A methionine, flanked by an arginine and a tyrosine, sat on a helix of the target, a DUF1918 domain-containing protein from Streptomyces.

Target sequence: MSEYTEGDRVHLRNMAGGVMFNEKGHPITFRVVKVIEWENGSHNFVLHTHDRNAERMYGGSIGFPARTLKRAE

Starting antibody Fv: VH: EVQLVESGAEVKKPGSSVKVSCKASGYTFNNYAMHWVRQAPGQGLEWMGGIIIFFGVPYYAQKFQGRVTITADESTSTAYMELSSLRSEDTAVYYCARGLPSFSRYMDVWGQGTTVTVSS VL: QSALTQPASVSGSLGQSVTISCTGTSSDIGYLGYVSWYQQHPGKAPNLMIYENNRASGVSNRFSGSKSGNTASLTISGLQAEDEADYYCSSLNSLLERVFGGGTKLTVL

Here is the predicted structure of the unmutated complex.
Amino acid sequence: MSEYTEGDRVHLRNMAGGVMFNEKGHPITFRVVKVIEWENGSHNFVLHTHDRNAERMYGGSIGFPARTLKRAE
Amino acid sequence: EVQLVESGAEVKKPGSSVKVSCKASGYTFNNYAMHWVRQAPGQGLEWMGGIIIFFGVPYYAQKFQGRVTITADESTSTAYMELSSLRSEDTAVYYCARGLPSFSRYMDVWGQGTTVTVSS
Amino acid sequence: QSALTQPASVSGSLGQSVTISCTGTSSDIGYLGYVSWYQQHPGKAPNLMIYENNRASGVSNRFSGSKSGNTASLTISGLQAEDEADYYCSSLNSLLERVFGGGTKLTVL
């Protein structure tokens, strides 16, 4: 059972626990749009956001594992 | 201008280790991933692994699991690949290549390559 | 024993078109795909040409990519002498590994 599901709102976080901010200094909120399960049972969470630069860099594709995410409030 | 500059050629004995560096410039190092790809003489390209620098998350091809360590130093904008227990078949050119942090799509900027020769 | 199968060589005359195939399985090209194509001239690093169905920045519109099922294709139209190089396809597999084809040497006649 994965830690996040489609529709969940999340932030991306770095190793120090800080979240990604936009140019205006606000945390960027992503929505989980897909959950990918790998053959070893781990999960990646495919993200979407309306922030153009963040979507280009971090949106779509194969997403990210749970440890890089934090629930958005 | 985006550049990746790799460390110099290495000659190594079997059983030893090599650590290749890849210094990035011209872009925000932390916002990208770095891949490592090698090419034995006369052979094709072989992906070894990579690291999503923002998260500090490395990924390794199963073939190299246990022998390769990929790291990055944000303060110097430098990625590293260390390959241990070297064998003659590890003789190759080792490339670093920049990719998006989503990790999977493509490798858009490549280093010049580091020749590693393993011989006794 | 590359994960993806490419012809060892292809050739074409100046001004003609060639297509280089790249065949994988349901565990790579047929899984998530994320196919990309790289050009490598002798003694040089690879250079990104195509990712999925998009051209990399600065790449001529003579280059195009496509994918159907487990097979991806790179088509080069209007062949020029500088197109003579090795071409590699790459895909993401179900183990989260980037895999490459064996490479195709393109000769321009």

All structures and binding changes here were computed, and none was measured. Antibody residues carry HC (heavy chain) or LC (light chain) and were numbered sequentially along each chain; residues with neither prefix belong to the target.

Round 1 tried HC N31->K in CDR-H1 with HC P101->R and HC S102->E in CDR-H3. The starting design had no reliable placement on the target, so the old contacts were unknown. The takeaway for these substitutions was that predicted binding deteriorated. The variant could not be placed either, leaving no contacts to explain the result.

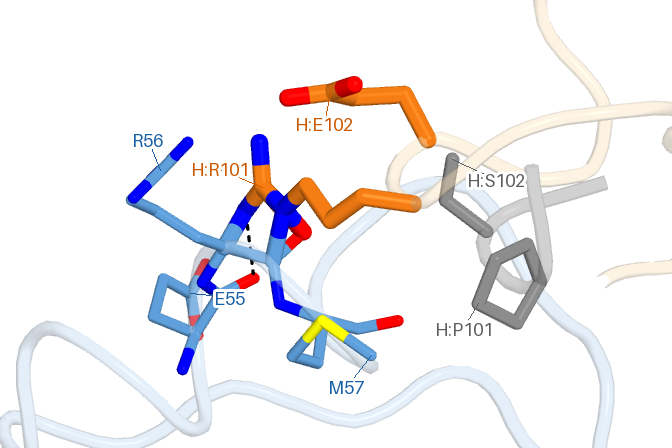
HC P101->R and HC S102->E near target E55, R56 and M57, with the old binder overlaid on the new pose, old side chains gray, new ones orange and target residues blue. Throughout, dashed lines are the polar contacts of just the one model drawn; the text follows the consensus of the predictions, so the two can differ.

Round 2 made HC L100->K, HC S102->R and HC S104->A in the same unplaced CDR-H3. In their presence, modelled binding appeared diminished. No trustworthy pose emerged to show how the added positive charge met the target.

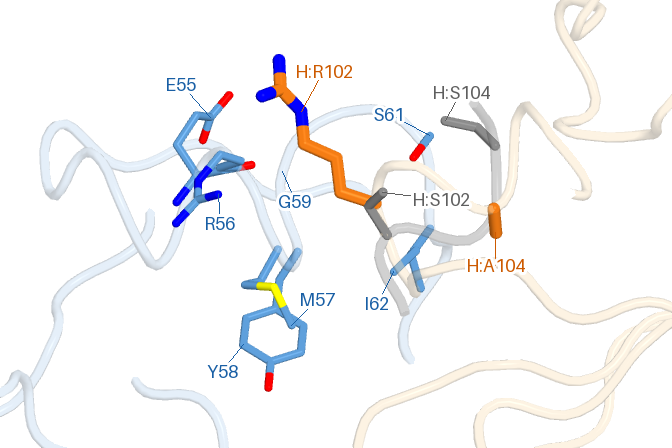
HC S102->R and HC S104->A near target E55 to G59, with the old binder overlaid on the new pose.

Round 3 paired HC F54->Y in CDR-H2 with LC S94->K in CDR-L3, again with no known prior contacts. Our calculations indicated that the pair was roughly neutral toward complex formation, and the start remained the incumbent. This variant could be placed, however. HC Y54 lay against target loop residues N14, M15 and M20 and hydrogen-bonded to the M15 backbone, while LC K94 grazed E39.

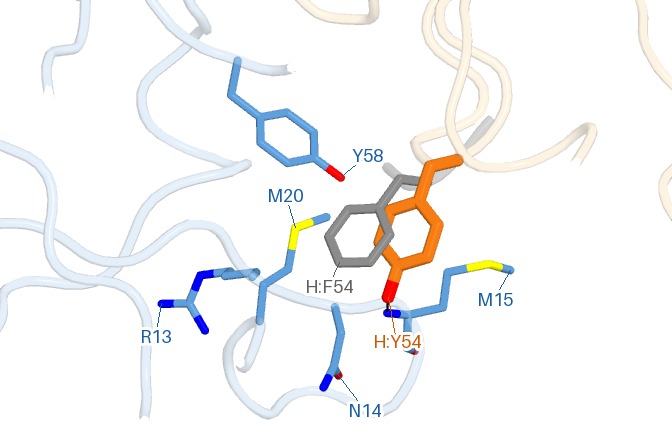
HC F54->Y beside target N14, M15 and M20.

Round 4 combined HC M34->I in CDR-H1 with HC F54->I and HC S102->N, whose earlier contacts were likewise undefined. Grafting these onto the incumbent improved its predicted grip on the target, and all were carried forward.

HC N102 nestled against M57, Y58 and S61 where the target helix ended. Its side chain hydrogen-bonded to the backbone of R56 and G59, and its own backbone bonded to M57 and S61. A short amide can both donate and accept hydrogen bonds, which plausibly suited the exposed backbone there. HC I54 rested on N14 and M20 with a backbone bond to M15, while HC I34 made no lasting contact. No substitution's share of the gain was isolated.

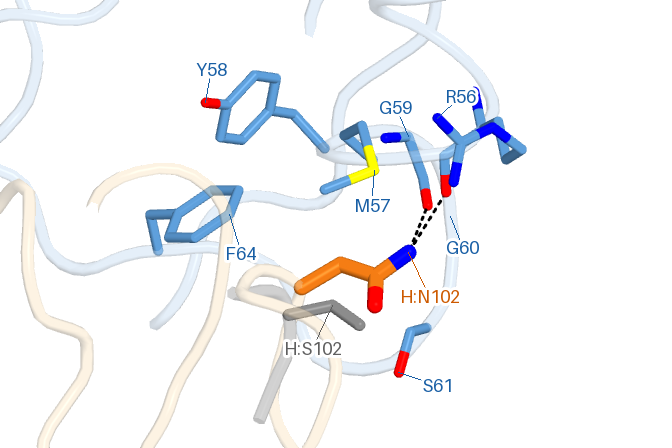
HC S102->N beside target R56 to S61.

Round 5 tried HC I52->L, HC P101->E and HC N102->E. The isoleucine had touched F64, the proline had lain on M57 and Y58, and the asparagine had bonded to the helix end. The takeaway was a sharp deterioration in predicted binding. No dependable pose remained, possibly because glutamates suited neither the nonpolar patch nor the nearby backbone carbonyls.

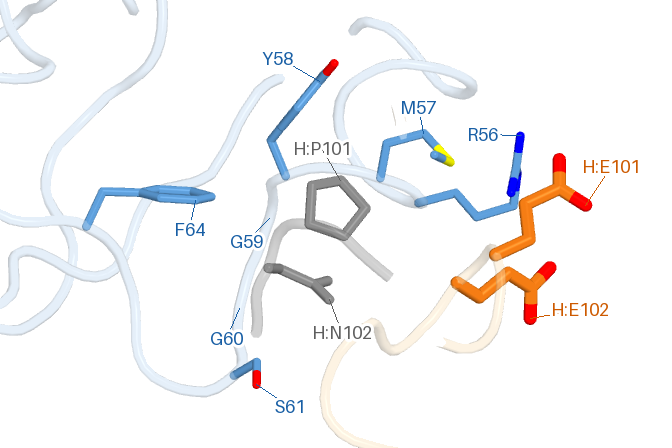
HC N102->E and HC P101->E near target R56 to S61, overlaid on the earlier pose.

Round 6 paired HC N102->E with HC F103->H, replacing the amide at the helix end and a ring that leaned on I62. With these present, computed binding appeared diminished. The placement became uncertain; disrupted hydrogen bonds and a more polar neighbor for I62 could both have contributed.

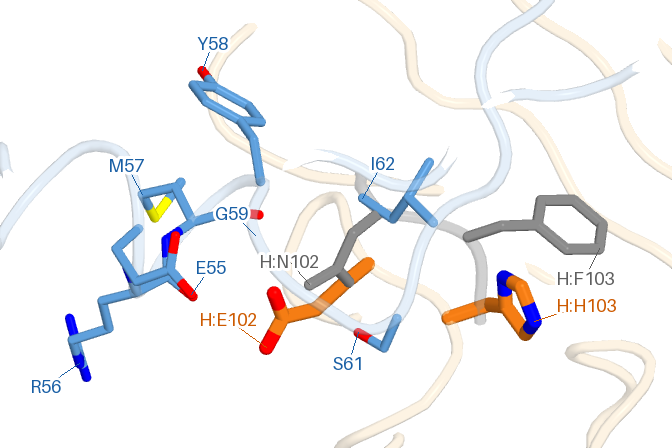
HC N102->E and HC F103->H near target R56, M57, S61 and I62.

Round 7 made HC G56->V and HC L100->S, where the glycine had brushed M15 and the leucine had rested on M57. Our calculations indicated that the pair disfavored complex formation. No pose was reliable, but valine may have strained the CDR-H2 turn, and serine offered little nonpolar surface to M57.

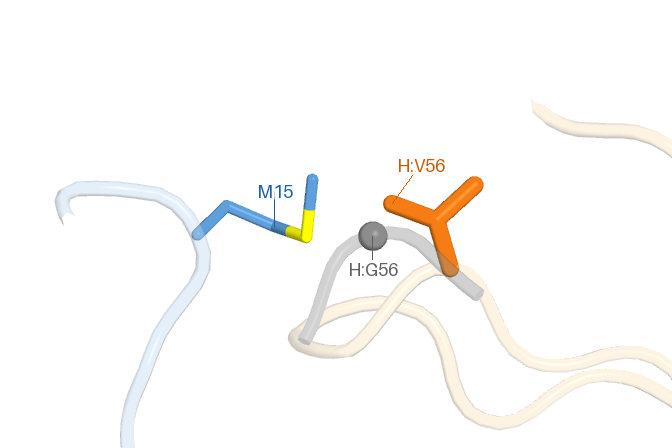
HC G56->V beside target M15.

Round 8 made HC I53->P and HC P58->A in CDR-H2. The isoleucine had only skimmed M15, and the proline had no persistent contact. Adding both to the incumbent tightened its modelled grip, and they were kept. Contacts at these positions stayed the same, but the HC G56 backbone gained a hydrogen bond to R67 and HC I52 eased away from F64. Relocating a proline may have reshaped the loop.

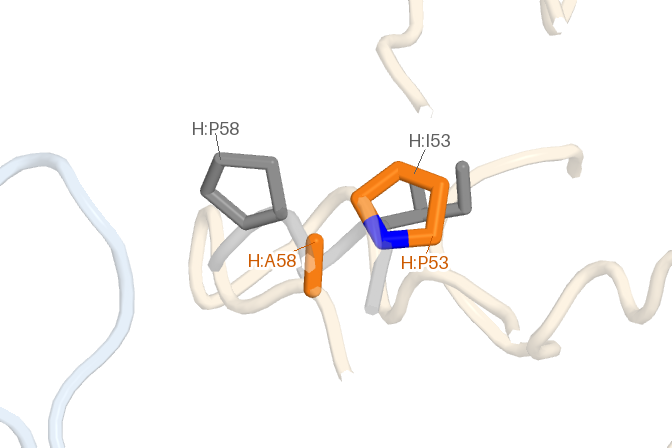
HC I53->P and HC P58->A, with no target residue close enough to draw.

Round 9 tried HC I54->D and HC L100->P. The isoleucine had lain against N14 and M20, and the leucine against R56 and M57. The takeaway here was that predicted binding fell steeply. HC D54 kept only the backbone bond to M15, HC P100 had no stable contact, and the HC G56 bond to R67 disappeared, although LC L32 now reached I36. Lost nonpolar packing in both loops was a likely cause.

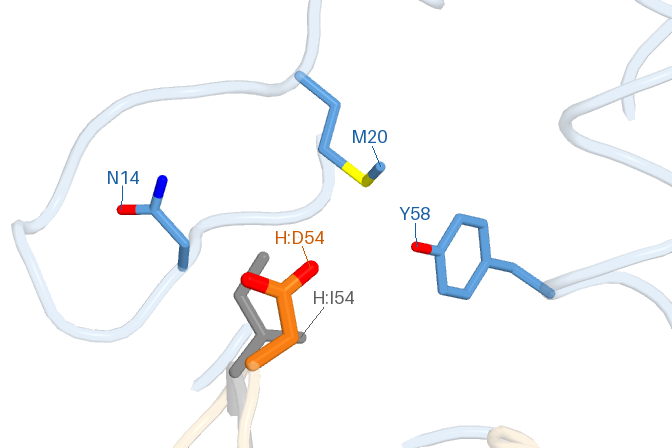
HC I54->D near target N14, M20 and Y58.

Round 10 made HC P101->F and HC N102->I, replacing the proline against M57 and Y58 and the asparagine bonded to R56 and G59. In their presence, modelled binding appeared greatly diminished. The Fv had no convincing placement, which suggested that hydrophobic bulk could not stand in for this segment's shape and hydrogen bonds.

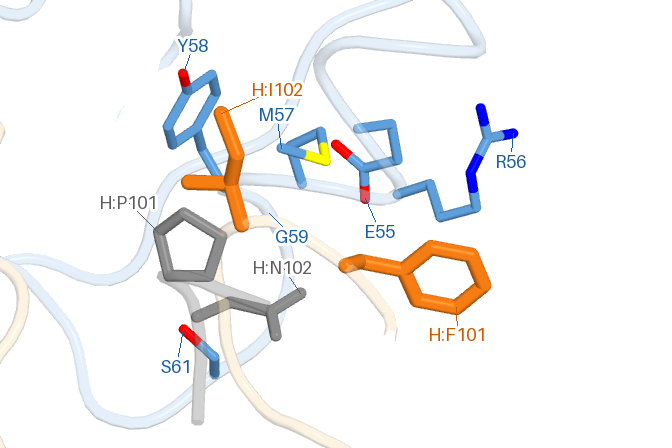
HC N102->I and HC P101->F near target E55 to G59, overlaid on the earlier pose.

Round 11 combined HC Y59->V with HC L100->M. The CDR-H2 tyrosine had covered I62 and bonded to the G63 backbone, and the leucine had touched R56 and M57. By our calculations, the pair disfavored complex formation. HC V59 made no consistent contact, HC M100 kept only M57, and LC L96 left W38. New contacts from HC I52 and HC N102 to I62, and from LC S94 to K34, apparently did not compensate.

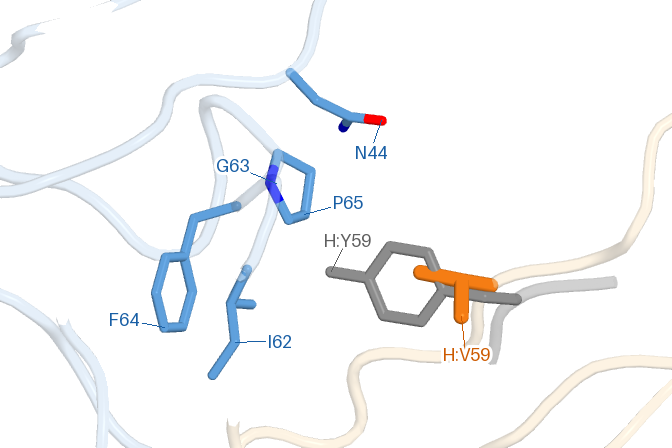
HC Y59->V near target N44 and I62 to P65.

Round 12 tested LC Y31->W, at a CDR-L1 tyrosine that had hydrogen-bonded to K34. Grafting it on left the predicted grip about unchanged, and the incumbent stood. The tryptophan merely brushed K34, so that bond probably contributed little.

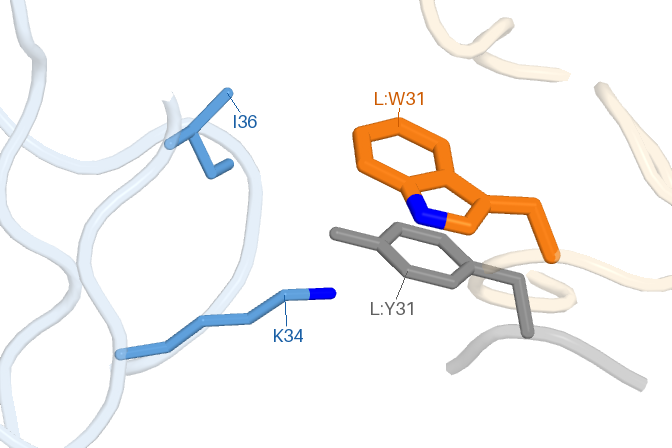
LC Y31->W beside target K34 and I36.

Round 13 tested HC P101->K, at the proline resting on M57 and Y58. The takeaway for this lone substitution was a large loss of predicted binding. No credible pose remained. A flexible, charged lysine probably supplied neither the compact nonpolar surface nor the backbone restraint of proline.

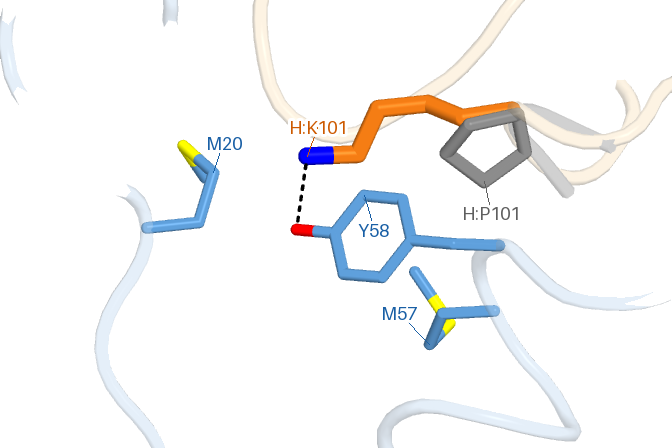
HC P101->K near target M20, M57 and Y58.

Round 14 paired HC S104->T with LC L95->K. The serine had grazed S61, and the leucine had no regular partner. With both present, computed binding appeared enhanced, and this design became the incumbent. HC T104 lightly touched R56 and S61, and LC K95 skimmed W38. These faint contacts explained little, but HC N102 gained a further bond to the M57 backbone, perhaps through a subtle shift of CDR-H3.

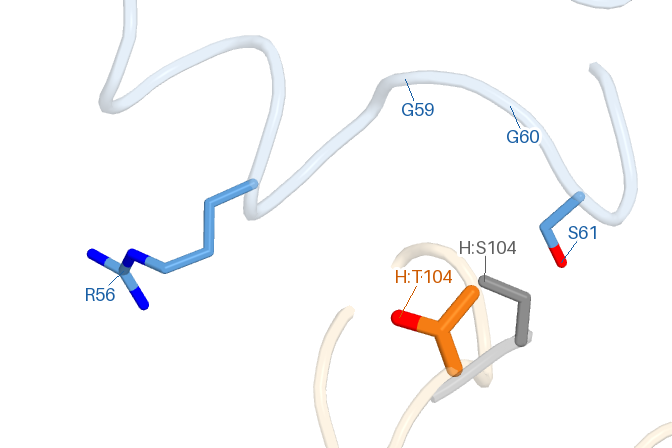
HC S104->T near target R56 and G59 to S61.

Round 15 made HC I54->F and HC N102->L. The isoleucine had engaged N14, M15 and M20, and the asparagine had bonded to the backbone of R56, M57 and G59. Our calculations indicated that the pair strongly disfavored complex formation. The pose became unreliable. Leucine resembles asparagine in size but lacks its amide, a plausible cause, although the restored phenylalanine may also have mattered.

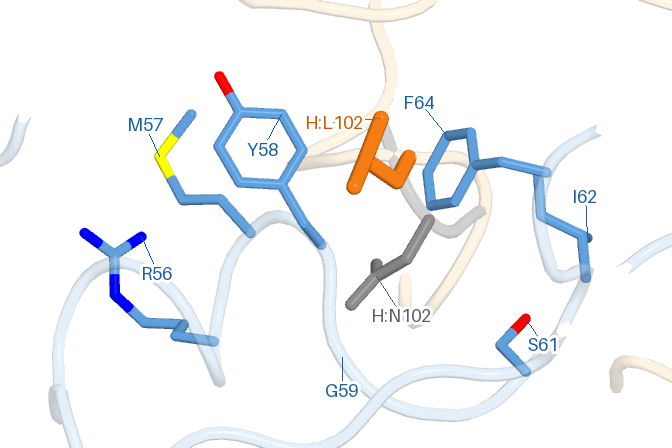
HC N102->L near target R56 to G59, overlaid on the earlier pose.

Round 16 combined HC I52->L, HC F55->M and HC N102->R. The isoleucine had brushed I62 and F64; the phenylalanine had sat among L12, R13, N14, M20, Y58, F64 and T68; and the asparagine had held the helix end. Grafting these on greatly loosened the predicted grip. No firm placement survived. Methionine may have filled the ring's pocket poorly, and arginine was probably too long to reproduce the amide's bonds.

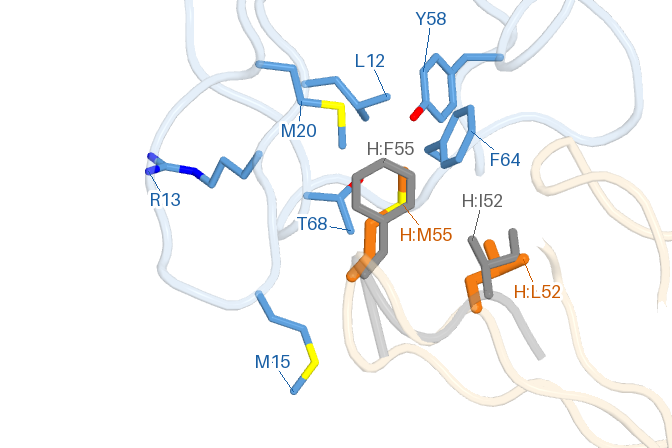
HC F55->M and HC I52->L near target L12, M20, Y58 and F64.

Round 17 tested HC Y106->P, at a CDR-H3 position with no sustained target contact. The takeaway was that predicted binding improved, and the substitution was kept. The proline had no sustained contact either, but HC L100 gained packing against M57, and HC N102 settled against G59 and traded a bond to the M57 backbone for one to that of E55. HC F55 lost T68, and HC Y59 lost a bond to N44. The benefit was presumably indirect, through a stiffer loop.

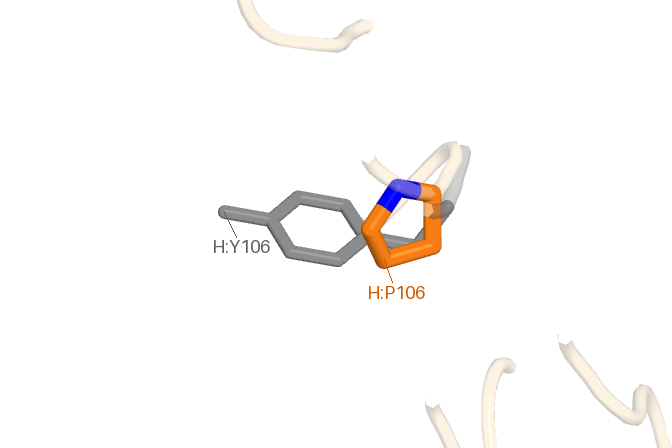
HC Y106->P, with no target residue close enough to draw.

The round 17 design was the best overall, with a confidently modelled interface and far better predicted binding than the start. It carried HC M34->I, HC I53->P, HC F54->I, HC P58->A, HC S102->N, HC S104->T, HC Y106->P and LC L95->K.

Final design: VH: EVQLVESGAEVKKPGSSVKVSCKASGYTFNNYAIHWVRQAPGQGLEWMGGIIPIFGVAYYAQKFQGRVTITADESTSTAYMELSSLRSEDTAVYYCARGLPNFTRPMDVWGQGTTVTVSS VL: QSALTQPASVSGSLGQSVTISCTGTSSDIGYLGYVSWYQQHPGKAPNLMIYENNRASGVSNRFSGSKSGNTASLTISGLQAEDEADYYCSSLNSKLERVFGGGTKLTVL

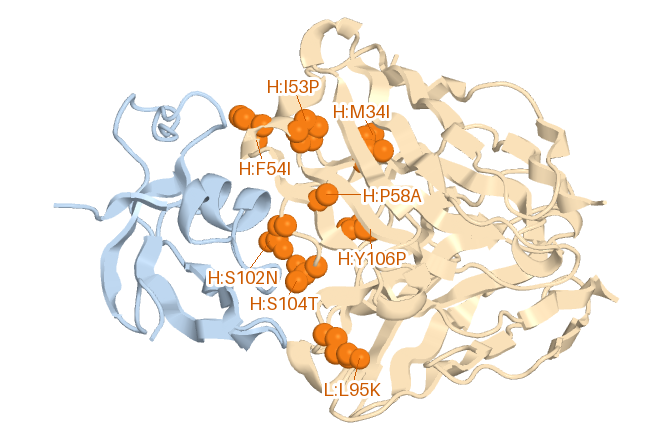
The whole final complex, with the target pale blue, the binder pale orange and side chains that differ from the start as orange spheres.

At the target helix, the predictions favored a short, neutral amide at HC 102 to bond with the backbone from E55 to G59, proline at HC 101 against M57 and Y58, and leucine at HC 100 across R56 and M57. In CDR-H2, they favored an aliphatic residue at HC 54 against M20, an aromatic ring at HC 55 among L12, M20, Y58 and F64, glycine at HC 56 by R67, and tyrosine at HC 59 by I62 and G63. HC V57 added nonpolar cover for P65, as HC F103 and LC L96 did for I62. Prolines helped at the margins, at HC 106 and possibly HC 53.

The predictions disfavored charged or bulky replacements at HC 101, charged or purely hydrophobic ones at HC 102, and the loss of nonpolar packing at HC 54 or HC 100. Of these cautions, only the one against lysine at HC 101 rested on a substitution tested alone.